# Designing an antibody against a basic, helical face of RelE

How do you grip a surface where long, flexible arginines and lysines surround a small hydrophobic patch? Burying those charges without partners is costly, yet the patch needs nonpolar contact. That is the problem at this site on RelE, the mRNA-degrading toxin of the RelBE toxin-antitoxin system, here from Balneolaceae. Every structure and binding outcome below comes from a prediction model, with nothing measured.

Target: MKIIYAISFKKDLSKINDRNTRQQIKRAIQKAKKVDDFKKITNIKSIKGEKNAFRLRAGDYRIGLYLHEDTLELVRVAHRKDIYRLFP

Starting antibody Fv: VH: QVQLVQSGAEVKKPGASVKVSCKASGYTFLRYPIQWVRQAPGQGLEWMGEINPRTGATEYTENFKDRVTMTRDTSTSTVYMELSSLRSEDTAVYYCARLDQGQYSGEVFDVWGQGTLVTVSS VL: DIQMTQSPSSLSASVGDRVTITCGASENIWFFLNWYQQKPGKAPKLLIYGADNLADGVPSRFSGSGSGTDFTLTISSLQPEDFATYYCQNIMGLPLTFGQGTKVEIK

Folding the sequences together gives this model.
């Protein structure tokens, strides 16, 4: 899968100072990048009422993203307790 | 003003130990992790590890984990780096540096000590 | 461990020249990269943080760019006081590795 990082994702990521958390997020993204079909991504959930919006799990964190054909646009990243208010 | 002031130069024989001090002033000591970086003559910078002054927790690189001990004394706002079983290749300038996590995109070494030359010779 | 490789190891340039130094990371570090300047006998000084942000008090002739694995430090018009060694540093994760350095000499 192709990956695009939104400016909002970069801003969220810059606020994450915990190095282990950054590595967990990186691993989750890298795992998604390695598959050639969106349907093969295992740690992802759709968002009710939203077309092409998903949350990808990275430990206690969630990555809010949109699917565009073969491209994942990463828009937000936050702790699971906070992501629902930030994304979509 | 924010400062890190290190102890003076040392001359040691192979097999000895050295303990370098780094005294913080002008800021809240417990809030900022302290890094240790060395530089052999004519060489680049080598990160050795860090200490959290609030908890005393440490992280060391694999190359040094068996020979380095970092400690702190919160009453004097001072960190210490002790390197044991010294070899001639340990001859270097040793720097302490403060890690700032709050102000930047990521982490920075924003304040450095003046460096401490440790010479290991027979 | 994340390894940082700088290029060139050294360069000579004239006052007023545009100087470009590159830094490659062995794996993706996004924008978690800093640049430092070190003059002989002095501690390093922060120049650029987060790949492209100029540190306070650093002249605007310095700039950083890049993301992922490929990063660049640029000096737009080299000055005599820019004679120094420059280091990139990974801040993505432990160990917080430095590049080997690039020595800039004034002709």
């Amino acid at each position: 899968m192709k990956i695009i990082y939104a400016i909002s994702f970069k801003k969220d990521l810059s606020k994450i100072n915990d190095r282990n958390t950054r590595q967990q997020i990186k691993r989750a993204i890298q795992k998604a990048k390695k598959v050639d079909d969106f349907k093969k991504i295992t740690n992802i959930k759709s968002i009710k009422g939203e077309k092409n919006a998903f949350r990808l799990r990275a430990g206690d964190y969630r990555i809010g993203l949109y699917l565009h054909e073969d491209t994942l646009e990463l828009v937000r990243v936050a702790h699971r307790k906070d992501i629902y208010r930030l994304f979509p | 003003q924010v400062q890190l002031v290190q102890s003076g130069a040392e001359v040691k024989k192979p097999g000895a130990s050295v303990k370098v001090s780094c005294k913080a002033s002008g800021y809240t000591f417990l809030r900022y992790p302290i890094q240790w970086v060395r530089q052999a003559p004519g060489q680049g910078l080598e990160w050795m590890g860090e200490i959290n002054p609030r908890t005393g927790a440490t992280e060391y690189t694999e190359n040094f984990k068996d020979r380095v001990t970092m400690t702190r004394d919160t009453s004097t706002s001072t960190v210490y780096m002790e390197l044991s079983s010294l070899r001639s290749e340990d001859t270097a300038v040793y720097y302490c540096a403060r890690l700032d996590q709050g102000q930047y995109s990521g982490e920075v070494f924003d304040v450095w000590g003046q460096g401490t030359l440790v010479t290991v010779s027979s | 461990d994340i390894q940082m490789t700088q290029s060139p190891s050294s360069l000579s340039a004239s006052v007023g020249d545009r100087v470009t130094i590159t830094c490659g990371a062995s794996e993706n570090i996004w924008f978690f990269l800093n640049w430092y300047q070190q003059k002989p006998g002095k501690a390093p000084k922060l120049l650029i943080y987060g790949a492209d942000n100029l540190a306070d008090g650093v002249p605007s002739r310095f700039s950083g760019s890049g993301s992922g694995t490929d990063f660049t430090l640029t000096i737009s018009s080299l000055q005599p006081e820019d004679f120094a060694t420059y280091y990139c540093q990974n801040i993505m994760g432990l160990p917080l590795t430095f590049g080997q350095g690039t020595k800039v000499e004034i002709k």

Numbering runs sequentially along each chain. Each variant is compared with the parent sequence, meaning the best design so far.

## The aromatic loop and its neighbors

Once E to Y at heavy-chain position 107 and W to M at light-chain position 30 are introduced, the predicted interaction weakens. In the parent, E107 forms salt bridges with target R19 and R22, while W30 hydrogen-bonds to target Y5 and packs against Y5, L13, I25, K26 and I29. The variant has no reliable pose. Losing either the charge or the broad ring could be responsible.

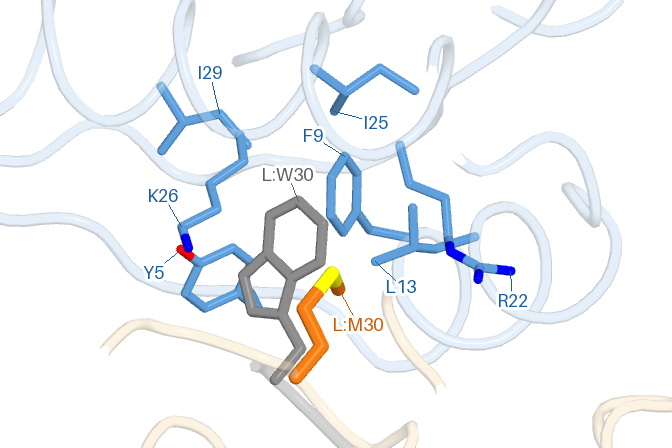
W to M at light-chain position 30, overlaid on the parent pose near target Y5, L13 and I29, with the old side chain gray, the new one orange and target residues blue. Throughout, dashed lines are the polar contacts of just the one model drawn; only those that persist from model to model count as bonds in the text.

Combining F to Q at light-chain position 31 with F to W at light-chain position 32 is expected to weaken binding. Both phenylalanines rest on target L13, with F31 also reaching K10 and S14, and F32 reaching R22. No convincing complex emerges, perhaps because glutamine is too polar or tryptophan too bulky.

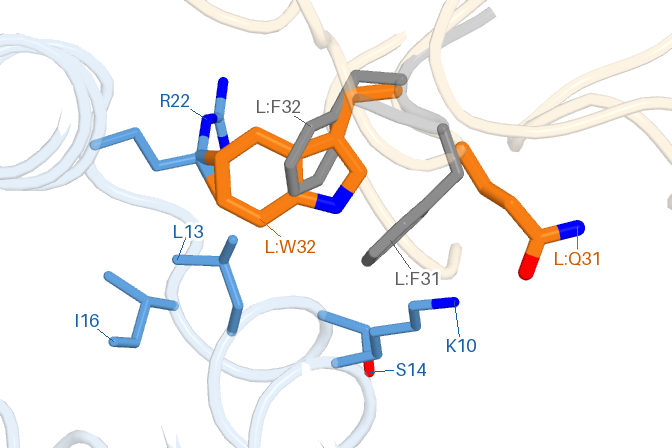
F to Q at light-chain position 31 and F to W at 32, beside target K10, L13, S14 and R22.

In the presence of M to W at light-chain position 92 and L to S at light-chain position 94, predicted binding appears about the same. The pose changes, however. M92 packs against target R22 and K26, whereas W92 lies against K10, L13 and S14, and its backbone hydrogen bond moves from R22 to K10. S94 keeps none of leucine's steady contact with target R19. The parent stays.

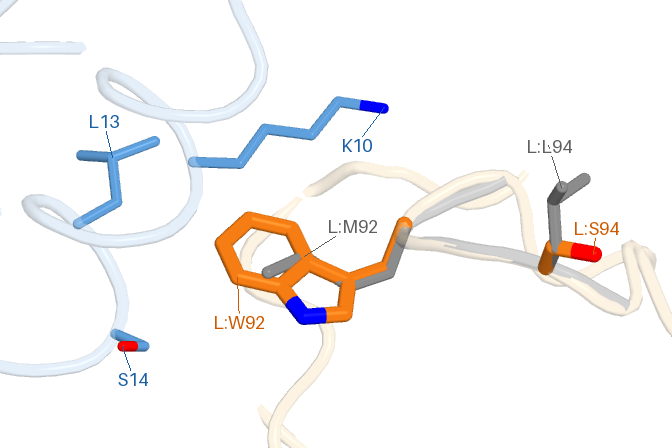
M to W at light-chain position 92 and L to S at 94, with the parent overlaid on the new pose near target K10, L13 and S14.

All told, the variant with E to L at light-chain position 27 and F to Y at light-chain position 32 is predicted to bind far more weakly. Leucine cannot replace E27's salt bridge to target K26, and tyrosine adds a hydroxyl to the ring that meets L13 and R22. Without a dependable pose, I cannot separate these effects.

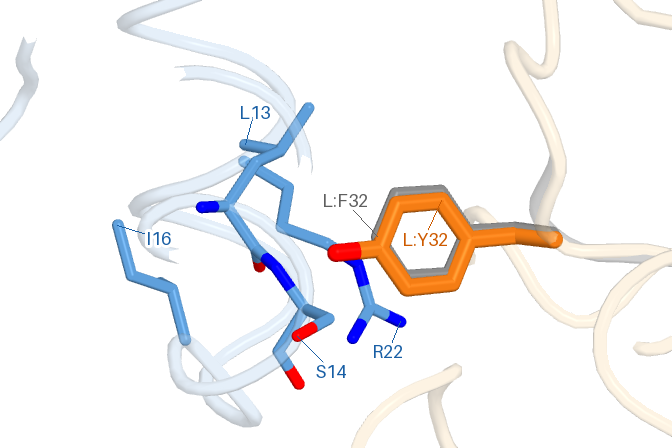
F to Y at light-chain position 32, overlaid on the parent pose near target L13 and R22.

## The CDR3 loops and the surrounding rim

Take Q to R at heavy-chain position 103, Y to P at heavy-chain position 104 and L to S at light-chain position 94: the predicted consequence is a gain in binding. S94 now hydrogen-bonds to target R19, where leucine only packed, plausibly a better match for a guanidinium group. R103 grazes target S14, where glutamine had no steady contact, and P104 brushes it as tyrosine did. Proline may also stiffen the loop, so credit is uncertain. All three mutations enter the parent sequence.

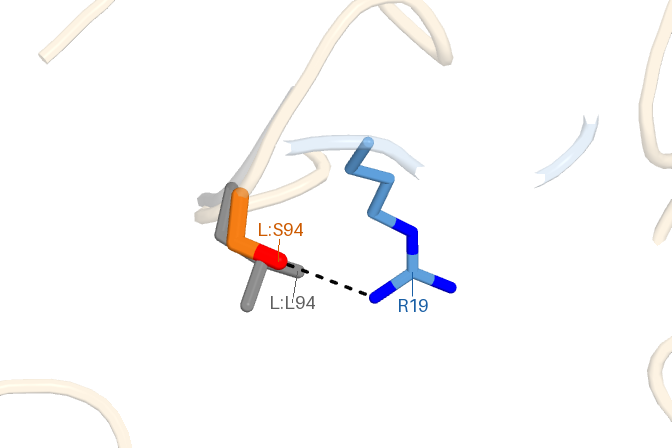
L to S at light-chain position 94, beside target R19.

My reading of the prediction is that Q to D at heavy-chain position 101, with N to D at light-chain position 28 and W to R at light-chain position 30, weakens binding. The antibody docks differently. Q101's backbone hydrogen bond to target N17 gives way to D101 contacts with R55, R57 and R62, the last two being salt bridges. Position 28 loses its backbone bond to target K26, and R30 leaves the hydrophobic patch to bond with the backbone of target Y84. The new salt bridges apparently do not repay those losses.

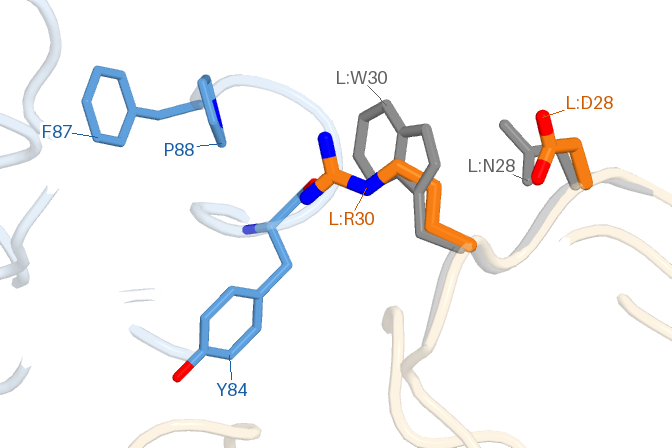
W to R at light-chain position 30 and N to D at 28, with the parent overlaid on the new pose near target Y84, F87 and P88.

Once G to K at heavy-chain position 106 and G to L at light-chain position 93 are introduced, the modelled interaction strengthens. L93 packs against target R19 and Q23, which glycine hardly reached. K106 has no steady contact, giving up glycine's glancing touches on target S14 and R22, while heavy-chain P104 gains packing against K15. Leucine covering the aliphatic parts of polar side chains is a plausible explanation, though it is not isolated. Both mutations are carried forward.

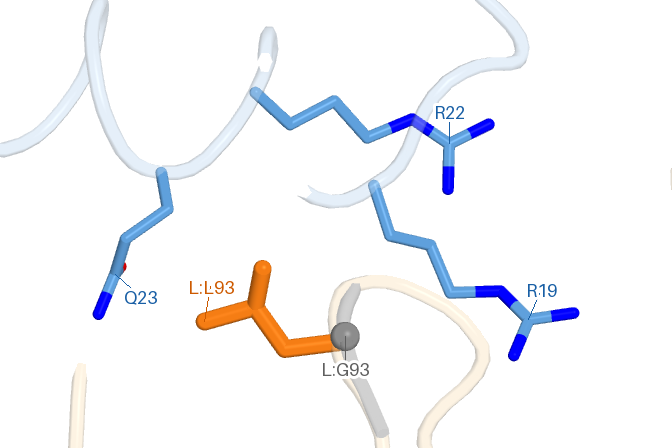
G to L at light-chain position 93, beside target R19, R22 and Q23.

## The contacts along the target helices

Pairing F to L at light-chain position 31 with F to Y at light-chain position 32 is expected to weaken binding sharply. These look like conservative swaps, yet no credible pose remains. The parent's rings cover target K10, L13, S14 and R22, so shape may matter here as well as hydrophobicity.

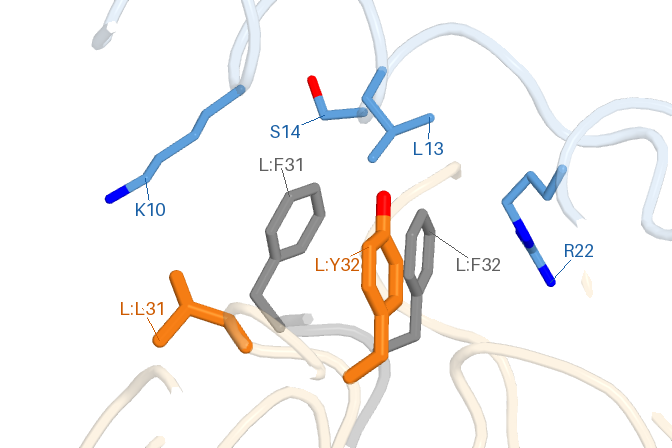
F to L at light-chain position 31 and F to Y at 32, near target K10, L13, S14 and R22.

In the presence of three heavy-chain mutations, P to F at position 104, S to P at 105 and E to L at 107, predicted binding appears greatly diminished. In the parent, P104 packs against target S14 and K15, S105 makes a backbone-to-backbone hydrogen bond with S14, and E107 pairs with R22. The variant has no trustworthy pose. Moving the proline could reshape the loop, and leucine cannot form the salt bridge.

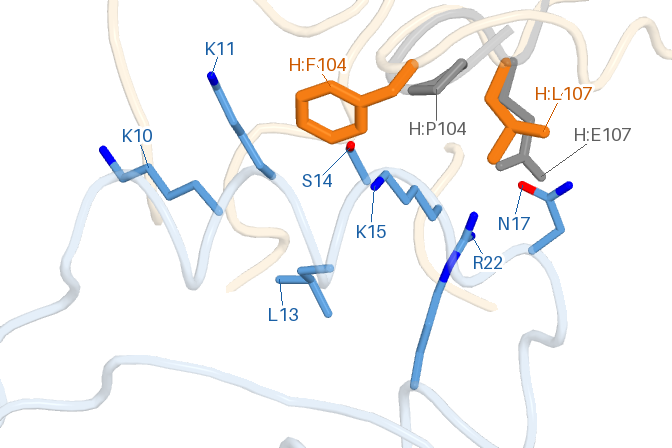
P to F at heavy-chain position 104 and E to L at 107, overlaid on the parent pose near target S14, K15 and R22.

All told, the variant with E to Y at heavy-chain position 59, M to E at light-chain position 92 and S to D at light-chain position 94 binds far more weakly in the model. E59 only skims target R19, but M92 packs against R22 and K26, and S94 hydrogen-bonds to R19. Acids look attractive beside these cations, yet the model finds no reliable complex. Lost packing or the cost of desolvating carboxylates may outweigh the attraction.

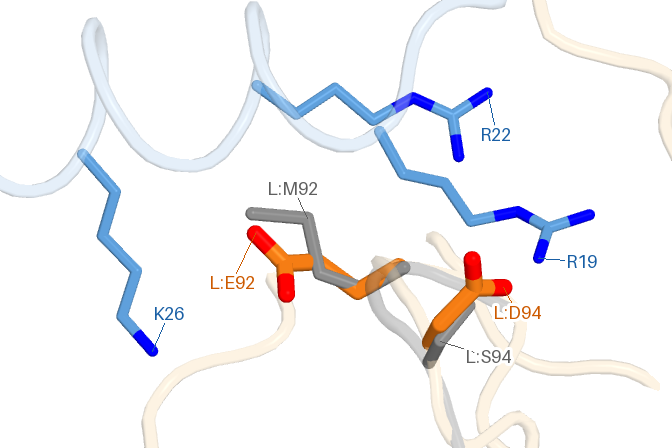
M to E at light-chain position 92 and S to D at 94, overlaid on the parent pose near target R19, R22 and K26.

For L to D at light-chain position 93 with S to Q at light-chain position 94, the predicted consequence is a large loss of binding. D93 still packs against target Q23 and adds a hydrogen bond to it, but loses leucine's packing on R19. Q94 scarcely touches R19, where serine made a hydrogen bond. Both changes loosen the hold on that arginine, which may explain the drop.

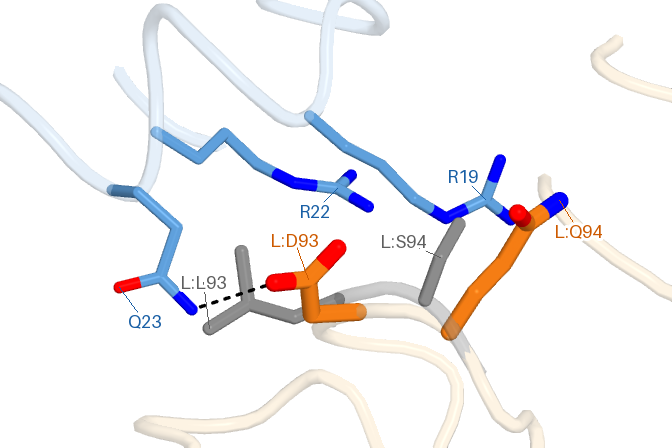
L to D at light-chain position 93 and S to Q at 94, beside target R19, R22 and Q23.

## The light-chain packing surface and the heavy-chain periphery

Going by the model, I expect that three light-chain mutations, W to L at position 30, F to K at 31 and M to Y at 92, weaken binding severely. Two rings covering target L13 and its neighbors disappear, and a lysine arrives near target K10, where repulsion is possible. With no convincing pose, I cannot say whether Y92 could replace methionine's packing on R22 and K26.

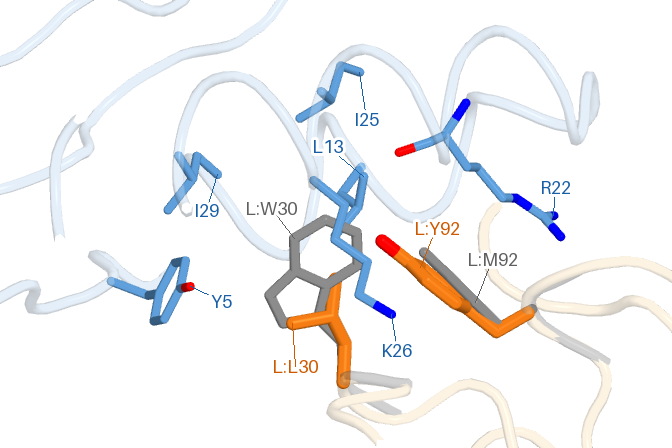
W to L at light-chain position 30 and M to Y at 92, overlaid on the parent pose near target Y5, L13, R22 and K26.

Once P to Q at heavy-chain position 104, F to Y at light-chain position 32 and I to V at light-chain position 91 are introduced, the predicted interaction weakens markedly, leaving no dependable pose. In the parent, P104 rests on target S14 and K15, and F32 on L13 and R22. I91 bonds to R22 through its backbone, which valine could in principle preserve. Tyrosine at 32 recurs in large losses, making it suspect, though it always has company.

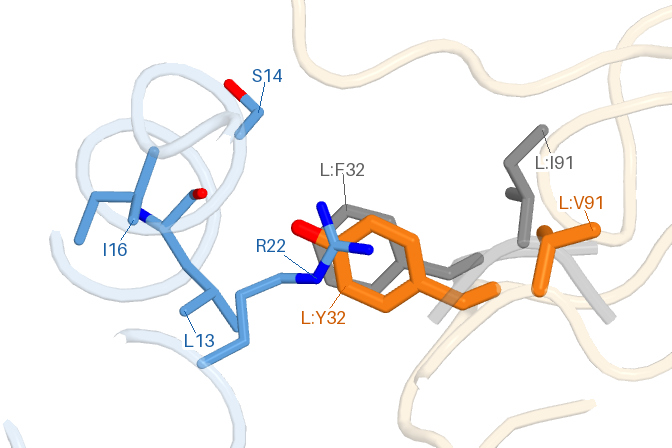
F to Y at light-chain position 32 and I to V at 91, near target L13, S14 and R22.

Changing W to Q at light-chain position 30 and F to M at light-chain position 32 is expected to weaken binding greatly. The model cannot place this variant with confidence. Flexible side chains probably substitute poorly for the rings that lie against target Y5, L13 and R22.

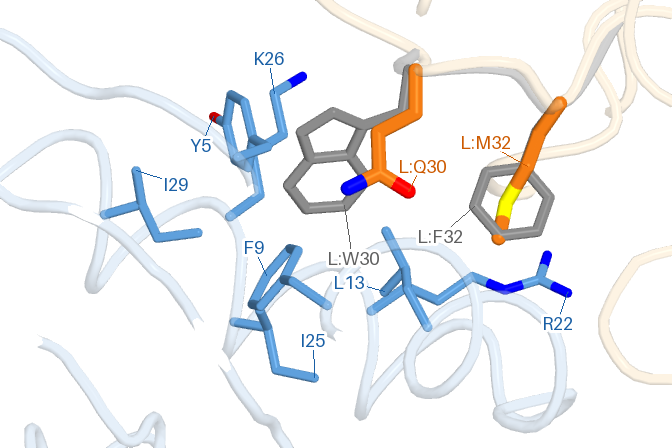
W to Q at light-chain position 30 and F to M at 32, overlaid on the parent pose near target Y5, L13 and R22.

In the presence of R to D at heavy-chain position 31 and M to W at light-chain position 92, predicted binding appears enhanced. W92 keeps methionine's packing and backbone hydrogen bond with target R22, and trades K26 for L13. Heavy-chain Q101 gains a hydrogen bond to the backbone of target N17. On the light chain, N28 and W30 lose their K26 contacts and F31 loses L13.

Neither residue at heavy-chain position 31 contacts the target steadily, though reversing the charge may help at a distance. Tryptophan at 92 brought no gain earlier with a different parent and partner mutation, so any benefit may depend on context. Both mutations are kept.

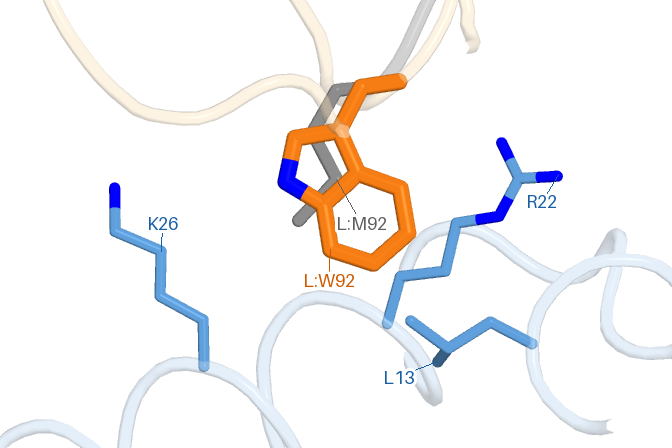
M to W at light-chain position 92, beside target L13, R22 and K26.

## What this target wants from a binder

That last variant is the best overall, predicted to bind far better than the starting antibody and with a confidently modelled interface.

Final antibody Fv: VH: QVQLVQSGAEVKKPGASVKVSCKASGYTFLDYPIQWVRQAPGQGLEWMGEINPRTGATEYTENFKDRVTMTRDTSTSTVYMELSSLRSEDTAVYYCARLDQGRPSKEVFDVWGQGTLVTVSS VL: DIQMTQSPSSLSASVGDRVTITCGASENIWFFLNWYQQKPGKAPKLLIYGADNLADGVPSRFSGSGSGTDFTLTISSLQPEDFATYYCQNIWLSPLTFGQGTKVEIK

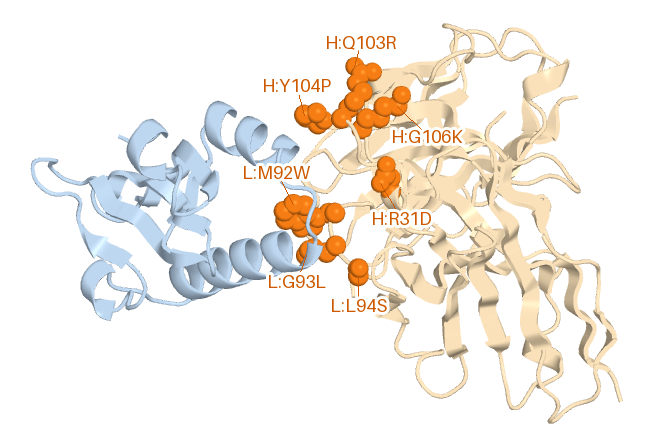
The final complex, with the target pale blue, the antibody pale orange and side chains that differ from the start shown as orange spheres.

The predictions favor an aromatic core on the light chain: W30 against target Y5, F9 and L13, F31 against K10 and S14, F32 against R22, and W92 across L13 and R22. Beside it, they favor aliphatic L93 and L96 along target R22, Q23 and R19, with a small hydroxyl side chain at 94 bonding to R19.

The favored acids each have a specific partner. Heavy-chain E50 and E59 pair with target R19, heavy-chain E107 with R22, and light-chain E27 with K26. Backbone bonds from light-chain 91 and 92 also hold R22, while heavy-chain P104 and S105 meet S14, and Q101 meets N17.

The predictions argue against replacing the rings at light-chain 30 to 32, even conservatively, removing paired acids, or putting acids at light-chain 92 to 94 just because the target is basic. Since every variant combines mutations, these preferences are inferences from the overall pattern.